The site on the Bacteroidota nucleoid-associated protein FRY97_04200 mixes hydrophobic side chains with amides and charged groups, spread over helices, strands and loops. A binder has to shield the greasy surface from water without leaving the polar groups short of partners.

Target sequence: MLGDMEERQKEMRKKLAEISVTGTSPEGAVTVTANANRQITDIAIDQEQLDWSDVEMVQDLVLAAVNQALELAAAKEAEETQRMVKDMLPPGLGNLGNLFG

Starting design, a 73-residue minibinder: SRLRARMRVIAKEEGDDGRVTITLLLRVEDLDTGEERFIRITITRDPDDPSEPVEVEVERLADEDEYLALLNS

The predicted pose of the binder on its target:
């Protein structure tokens, strides 16, 4: 019935990996793409907005975009996990959650 | 989950072709579980041709030992 939770968790992670979010540095010089399984999948940089001689600036901007992307990914993961768990309940049992509120 | 990210530049290299590569190490910790992920980011550009897109490579490292080996190299 509620059988192989390991296989359901694996399927949930697979679905989470299909959902993307983006974080940006201030002014948009660096954009980081992550998925809801908290994996960073891409980094894009607008080199015209960067002083490449200032390595600490590059580091700070990349980190800012990474932090925002990961924050958004965690929020998206929480939303989708809650929805997926609700969808796994048999019809009728999903309504029981509302009754005990 | 709450995540914490830390980053360090570990290299800035100029290749034979004049292109500049910056290597960053990123360490991400899940503050609720203590799990960590380690990522190498390599950014390469031609400083003489700003119209050429920046090349970015993102590689997940296997574990903390690989991360520390790169950090200390």
């Amino acid at each position: 019935m509620l059988g192989d939770m390991e296989e359901r968790q694996k399927e949930m992670r697979k679905k989470l990996a299909e959902i993307s979010v983006t974080g940006t540095s201030p002014e948009g010089a660096v954009t980081v793409t992550a998925n809801a399984n908290r994996q960073i999948t891409d980094i894009a940089i607008d080199q015209e907005q960067l002083d490449w001689s200032d390595v600490e600036m590059v580091q700070d901007l990349v980190l800012a975009a990474v932090n925002q992307a990961l924050e958004l990914a965690a929020a998206k993961e929480a939303e989708e996990t809650q929805r997926m768990v609700k969808d796994m309940l048999p019809p009728g049992l999903g309504n029981l959650g509302n009754l005990f509120g | 989950s709450r995540l914490r990210a830390r980053m360090r530049v570990i290299a800035k290299e100029e290749g034979d072709d004049g292109r500049v590569t910056i290597t960053l190490l990123l360490r991400v910790e899940d503050l609720d579980t203590g799990e960590e992920r380690f990522i190498r980011i390599t950014i390469t550009r031609d400083p003489d041709d700003p119209s050429e897109p920046v090349e970015v490579e993102v590689e997940r490292l296997a574990d903390e030992d690989e991360y520390l080996a790169l950090l200390n190299s």

Every structure and outcome here is computed, and none is measured in a laboratory. The starting design is the current lead at the outset, and it has no dependable pose on the target. Substitutions always refer to the binder, and target residues are marked as such.

The first trial is L3->I + R45->Y, on strands 1 and 3, where there are no established contacts yet. In silico, the pair should leave affinity about the same, and it is not kept. I3 rests against target Q47, while Y45 packs on target I40 and L70 and hydrogen-bonds to the backbone of target R38 and I40. These contacts bring no clear advantage.

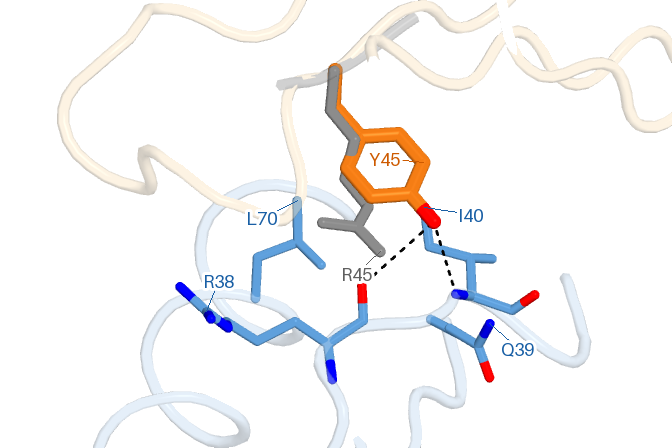
R45->Y near target R38, I40 and L70, with the old binder laid onto the new pose, the old side chain gray, the new one orange and target residues blue. In every panel, a dashed line is a polar contact in that particular model; only those that persist from model to model count as bonds in the text.

I43->K + R45->K puts two lysines on strand 3 of the still unplaced binder. In this variant, predicted recognition of the target is poorer. No reliable pose emerges, so contacts cannot explain the decline.

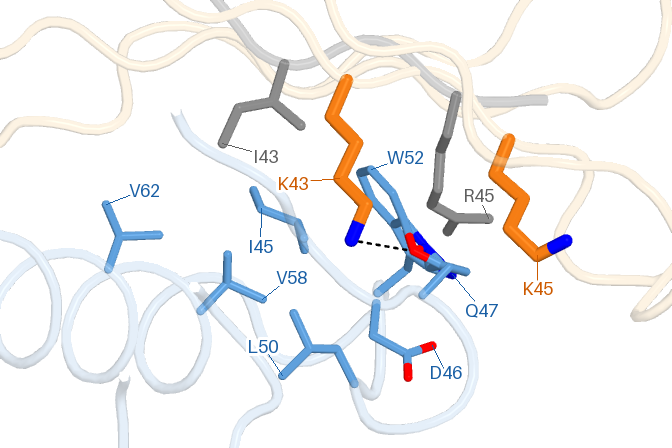
I43->K + R45->K near target I45, Q47 and W52.

L3->V + V28->A shortens side chains on strands 1 and 2, neither with a known partner. The pair seems to diminish predicted affinity. The pose remains uncertain, though having less hydrophobic surface to bury may contribute.

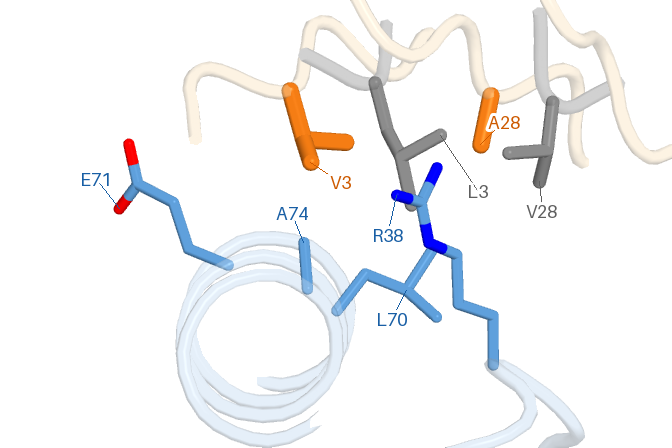
L3->V + V28->A near target R38, L70 and A74.

V56->A trims a strand 4 residue, also without defined contacts. The short version: binding is predicted to be worse. The binder stays unplaced, and alanine may simply support a strand less well than valine does.

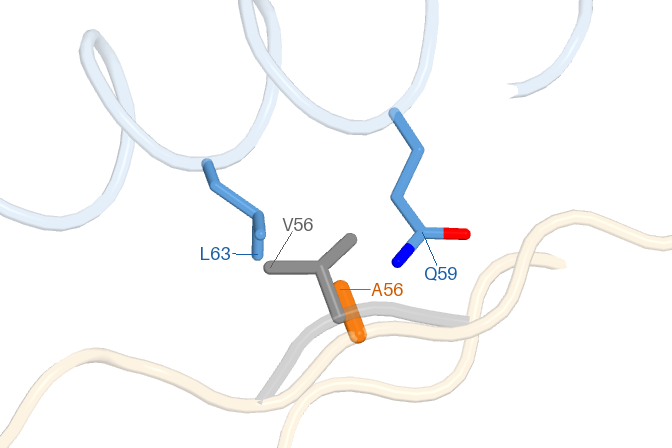
V56->A near target Q59 and L63, with the old binder laid onto the new pose.

M7->L + E52->R alters strand 1 and a loop, again with no settled contacts to lose. In silico, it should raise affinity, and it becomes the current lead. A definite pose appears: L7 packs on target Q59, V62 and L63 and makes a backbone hydrogen bond to target Q59, while R52 makes one to target Q47. Leucine plausibly suits this hydrophobic helix face, and arginine may suit an acidic target, but the credit cannot be divided.

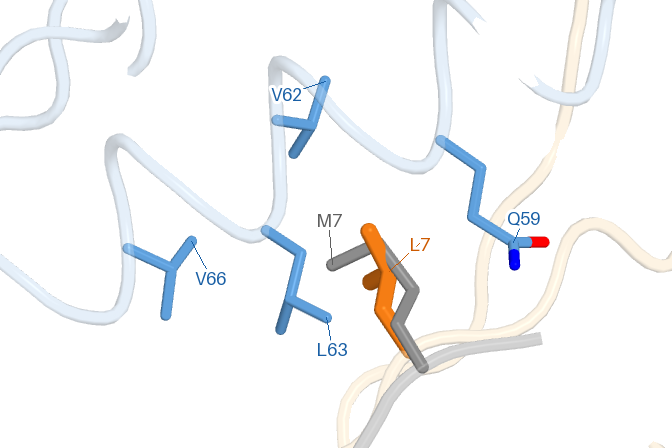
M7->L near target Q59, V62, L63 and V66.

P53->I + V58->M replaces a loop proline that grazes target Q47 and a strand 4 valine lying against target I43. Predicted recognition is far poorer in this variant, and the pose dissolves. The loop may need proline's stiffness, or methionine may be too long for the valine's space.

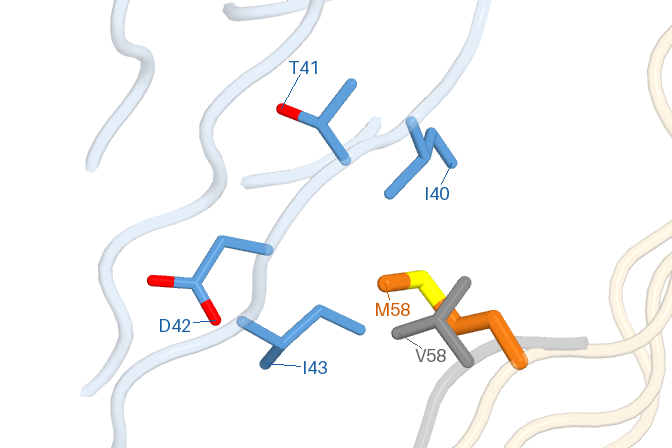
V58->M near target I40 and I43.

In R8->Q + I43->Y, the strand 1 arginine only brushes target Q59, whereas the isoleucine packs on target I45 and W52. The pair seems to diminish predicted affinity sharply. No dependable pose survives. A bulky ring crowding the hydrophobic patch is a plausible cause, though R8->Q may share the blame.

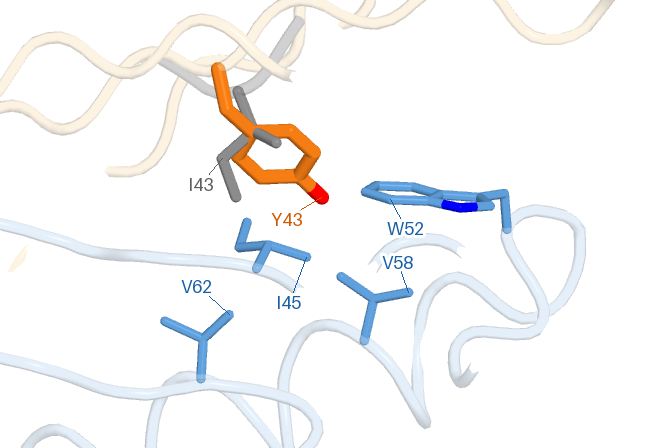
I43->Y near target I45, W52, V58 and V62.

Next is I22->R + R37->I. On strand 2, I22 leans on target W52. On strand 3, R37 hydrogen-bonds to the backbone of target N37 and R38 and lies against target R38 despite their like charges. Binding is predicted to be much worse, with no stable placement. The pair probably mismatches both spots, putting charge into a greasy contact and removing a hydrogen-bond donor from a polar one.

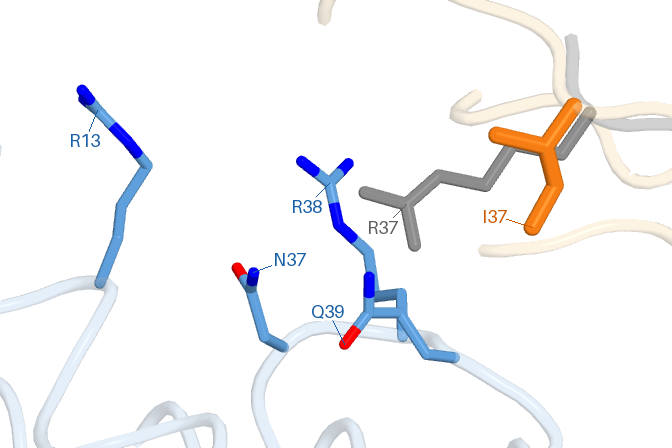
R37->I near target N37, R38 and Q39.

I43->L + R45->Y changes two residues that touch target W52, with I43 also reaching target I45. In silico, it should lower affinity. L43 keeps both partners, Y45 touches target Q47 and W52, and a little packing is added elsewhere. However, binder P50 and R52 lose their backbone hydrogen bonds to target Q47, which bonds to binder D46 instead. That loop rearrangement may outweigh the extra packing.

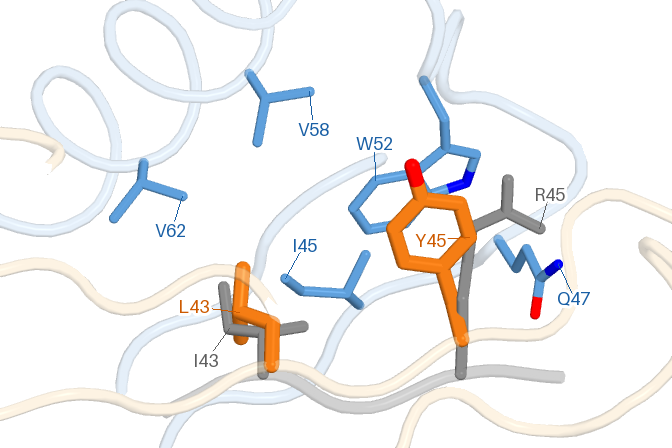
I43->L + R45->Y near target I45, Q47 and W52.

R45->I + P53->E replaces the arginine on target W52 and the proline at the fringe of target Q47. Predicted recognition of the target is poorer. I45 still meets target W52, but E53 finds no lasting partner. Target Q47 again exchanges binder P50 and R52 for D46, which points toward the loss of R45 as the shared cause.

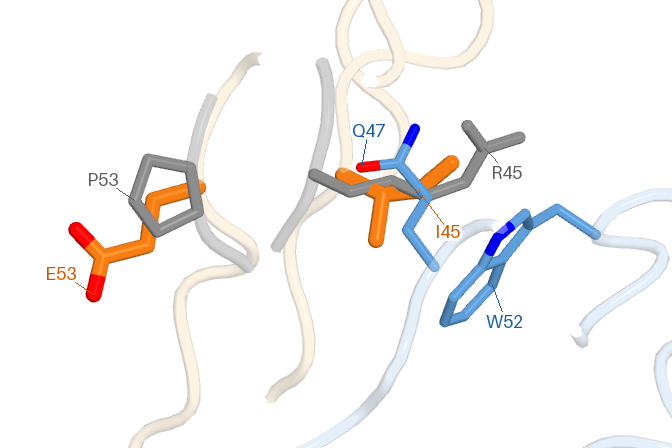
R45->I + P53->E near target Q47 and W52.

R37->M + V54->P changes the arginine bonded to the backbone of target N37 and R38, along with a loop valine packed on target Q47. It seems to diminish predicted affinity, and the pose becomes unreliable. Methionine cannot reproduce arginine's side-chain hydrogen bonds, and proline may distort the loop.

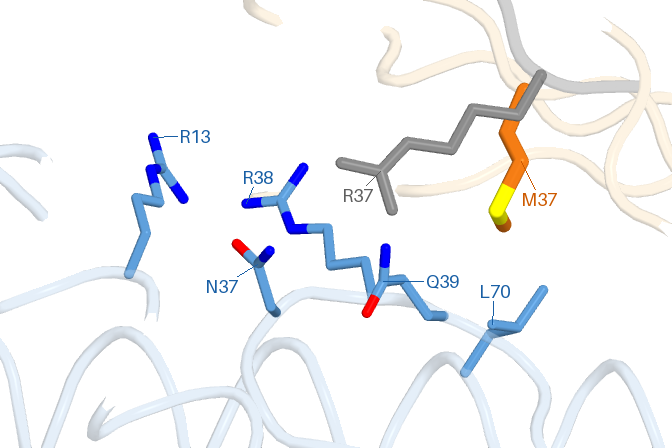
R37->M near target N37, R38 and Q39.

In L3->Y + P50->V, the leucine packs on target R38 and L70, and the loop proline has a backbone hydrogen bond to target Q47. The short version: much better predicted binding, and this becomes the current lead. Y3 keeps leucine's partners and adds target A74, while V50 retains the backbone bond. Binder R2 gains a salt bridge to target E77, though it also nears the like-charged target R38, and binder R37 loses its bond to target N37. The larger ring probably covers the helix better, but valine's share is unknown.

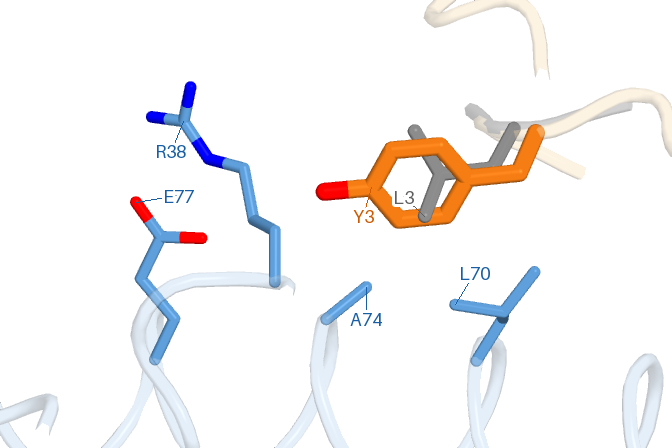
L3->Y near target R38, L70, A74 and E77.

R45->Y + V54->P alters the residues resting on target W52 and Q47, respectively. In silico, it should lower affinity greatly. The binder adopts a different pose, with Y45 on target I40 and L70 and bonded to the backbone of target R38 and I40, as in the first trial. P54 lands on target L63, V66 and N67. These contacts apparently cannot replace the arrangement they displace.

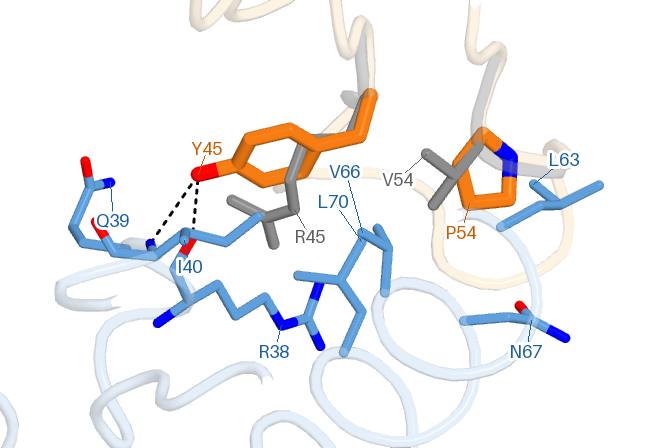
R45->Y + V54->P near target R38, I40, L63, V66, N67 and L70, with the old binder laid onto the new pose.

Y3->K alone replaces the ring spanning target R38, L70 and A74. Predicted recognition is far poorer, and the binder loses its defined placement. Lysine probably offers too little hydrophobic surface while bringing positive charge toward target R38.

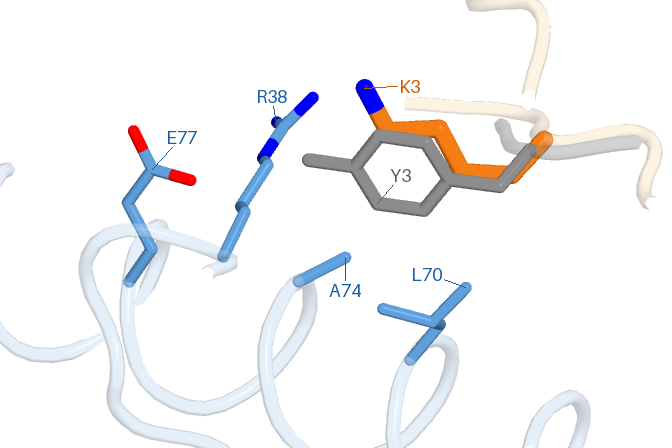
Y3->K near target R38, L70, A74 and E77.

I39->H changes a strand 3 residue with no persistent target contact. It seems to enhance predicted affinity, and the variant becomes the current lead. H39 just skims target I40, and binder R37 recovers its hydrogen bond to the backbone of target N37. The benefit may be indirect, since histidine's own contact explains little.

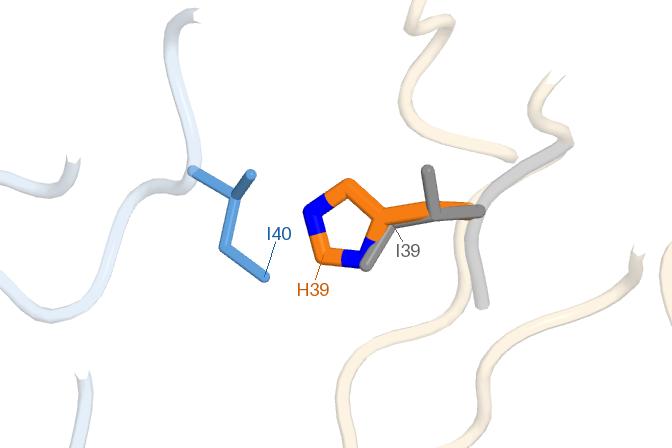
I39->H near target I40.

D30->N + R45->L replaces a strand 2 aspartate salt-bridged to target R38 and the arginine on target W52. Binding is predicted to be much worse. Neutral N30 only grazes target R38, binder R37 stops packing on it, and binder R2 leaves target A74. L45 touches target Q47 and W52, and small gains elsewhere do not compensate. The lost salt bridge is a reasonable suspect, but its cost is not isolated.

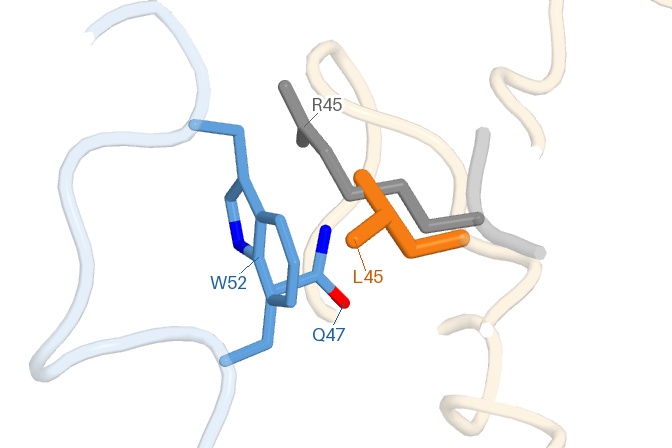
R45->L, from D30->N + R45->L, near target Q47 and W52.

R45->L is then tried alone, at the same contact with target W52. In silico, it should lower affinity greatly. Leucine still packs there, yet binder V50 and R52 give up their backbone bonds to target Q47 as binder D46 gains one. Arginine appears to help hold the neighboring loop in position, which hydrophobic contact alone does not achieve. This substitution could also account for the previous trial's decline.

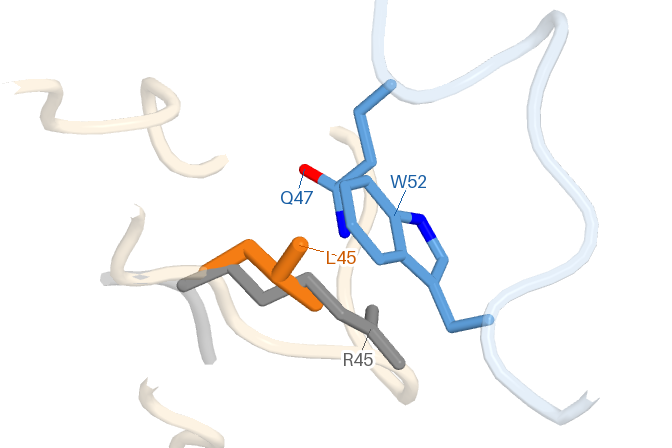
R45->L near target Q47 and W52.

R52->T changes a loop residue that meets target Q47 through a backbone hydrogen bond. Predicted recognition is essentially intact, and the current lead stays. T52 makes the same bond, which suggests that arginine's side chain is dispensable in this background.

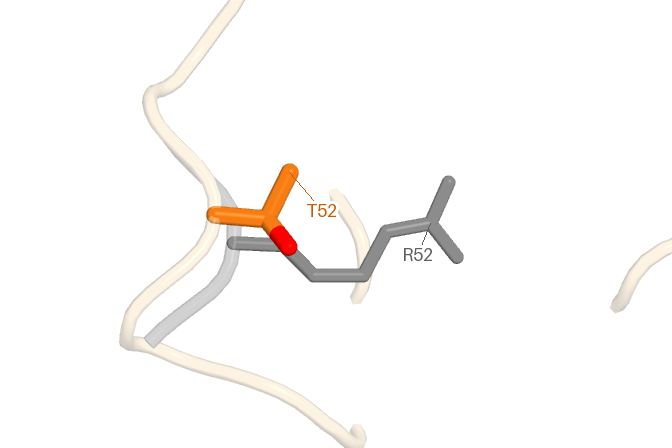
R52->T, with no target residue close enough to be drawn.

Y3->L + R52->E restores two starting residues, replacing the ring on target R38, L70 and A74 and the arginine bonded to target Q47. The pair seems to diminish predicted affinity sharply. E52 keeps the backbone bond, but L3 reaches only target R38 and L70. Binder R2 also leaves target A74, and binder E35 loses its salt bridge to target R38. Reduced coverage of the helix is a likely cause, although the negative charge at position 52 may contribute.

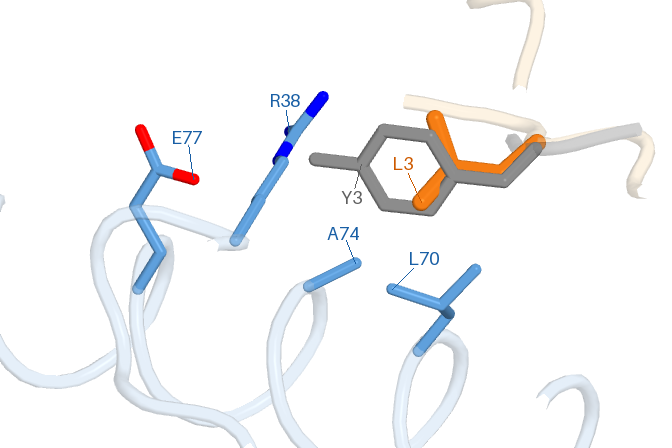
Y3->L near target R38, L70, A74 and E77.

The best design overall carries L3->Y + M7->L + I39->H + P50->V + E52->R. Its modelled interface is well defined, and its predicted binding is far better than that of the start.

Final sequence: SRYRARLRVIAKEEGDDGRVTITLLLRVEDLDTGEERFHRITITRDPDDVSRPVEVEVERLADEDEYLALLNS

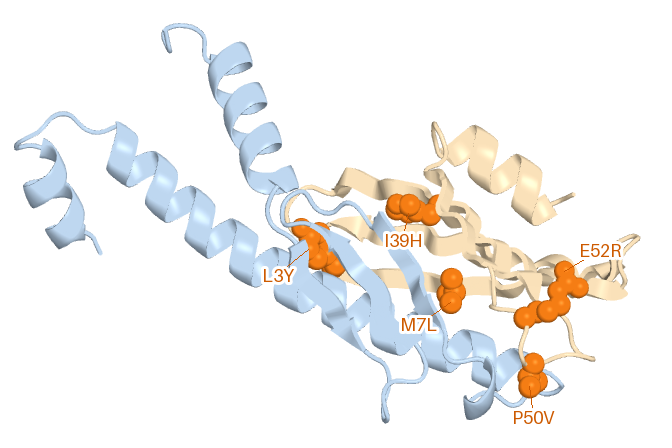
The whole final complex, with the target pale blue, the binder pale orange and side chains that differ from the start as orange spheres.

The predictions favor hydrophobic coverage along the target's helices: tyrosine at binder position 3 over target L70 and A74, and leucine at 7 on target V62 and L63, supported by binder V9, L26 and V28. They also favor retaining the aliphatic binder residues I22, I41, I43, V56 and V58 against the patch formed by target I43, I45 and W52, although most were tested only in pairs or not at all.

At the polar margins, the favored design pairs binder D30 and E35 with target R38, and binder R2 with target E77. It keeps arginine at 37 to bond with the target backbone, apparently helped by histidine at 39. Arginine at 45 is preferred beside target W52, with the loop at 50 and 52 presenting its backbone to target Q47, and position 52 accepts arginine or threonine. The predictions argue against lysine at 3 and hydrophobic replacements for binder R45. More tentatively, they discourage shrinking position 3, making 37 hydrophobic, putting proline at 54, and adding bulk or charge to the aliphatic patch.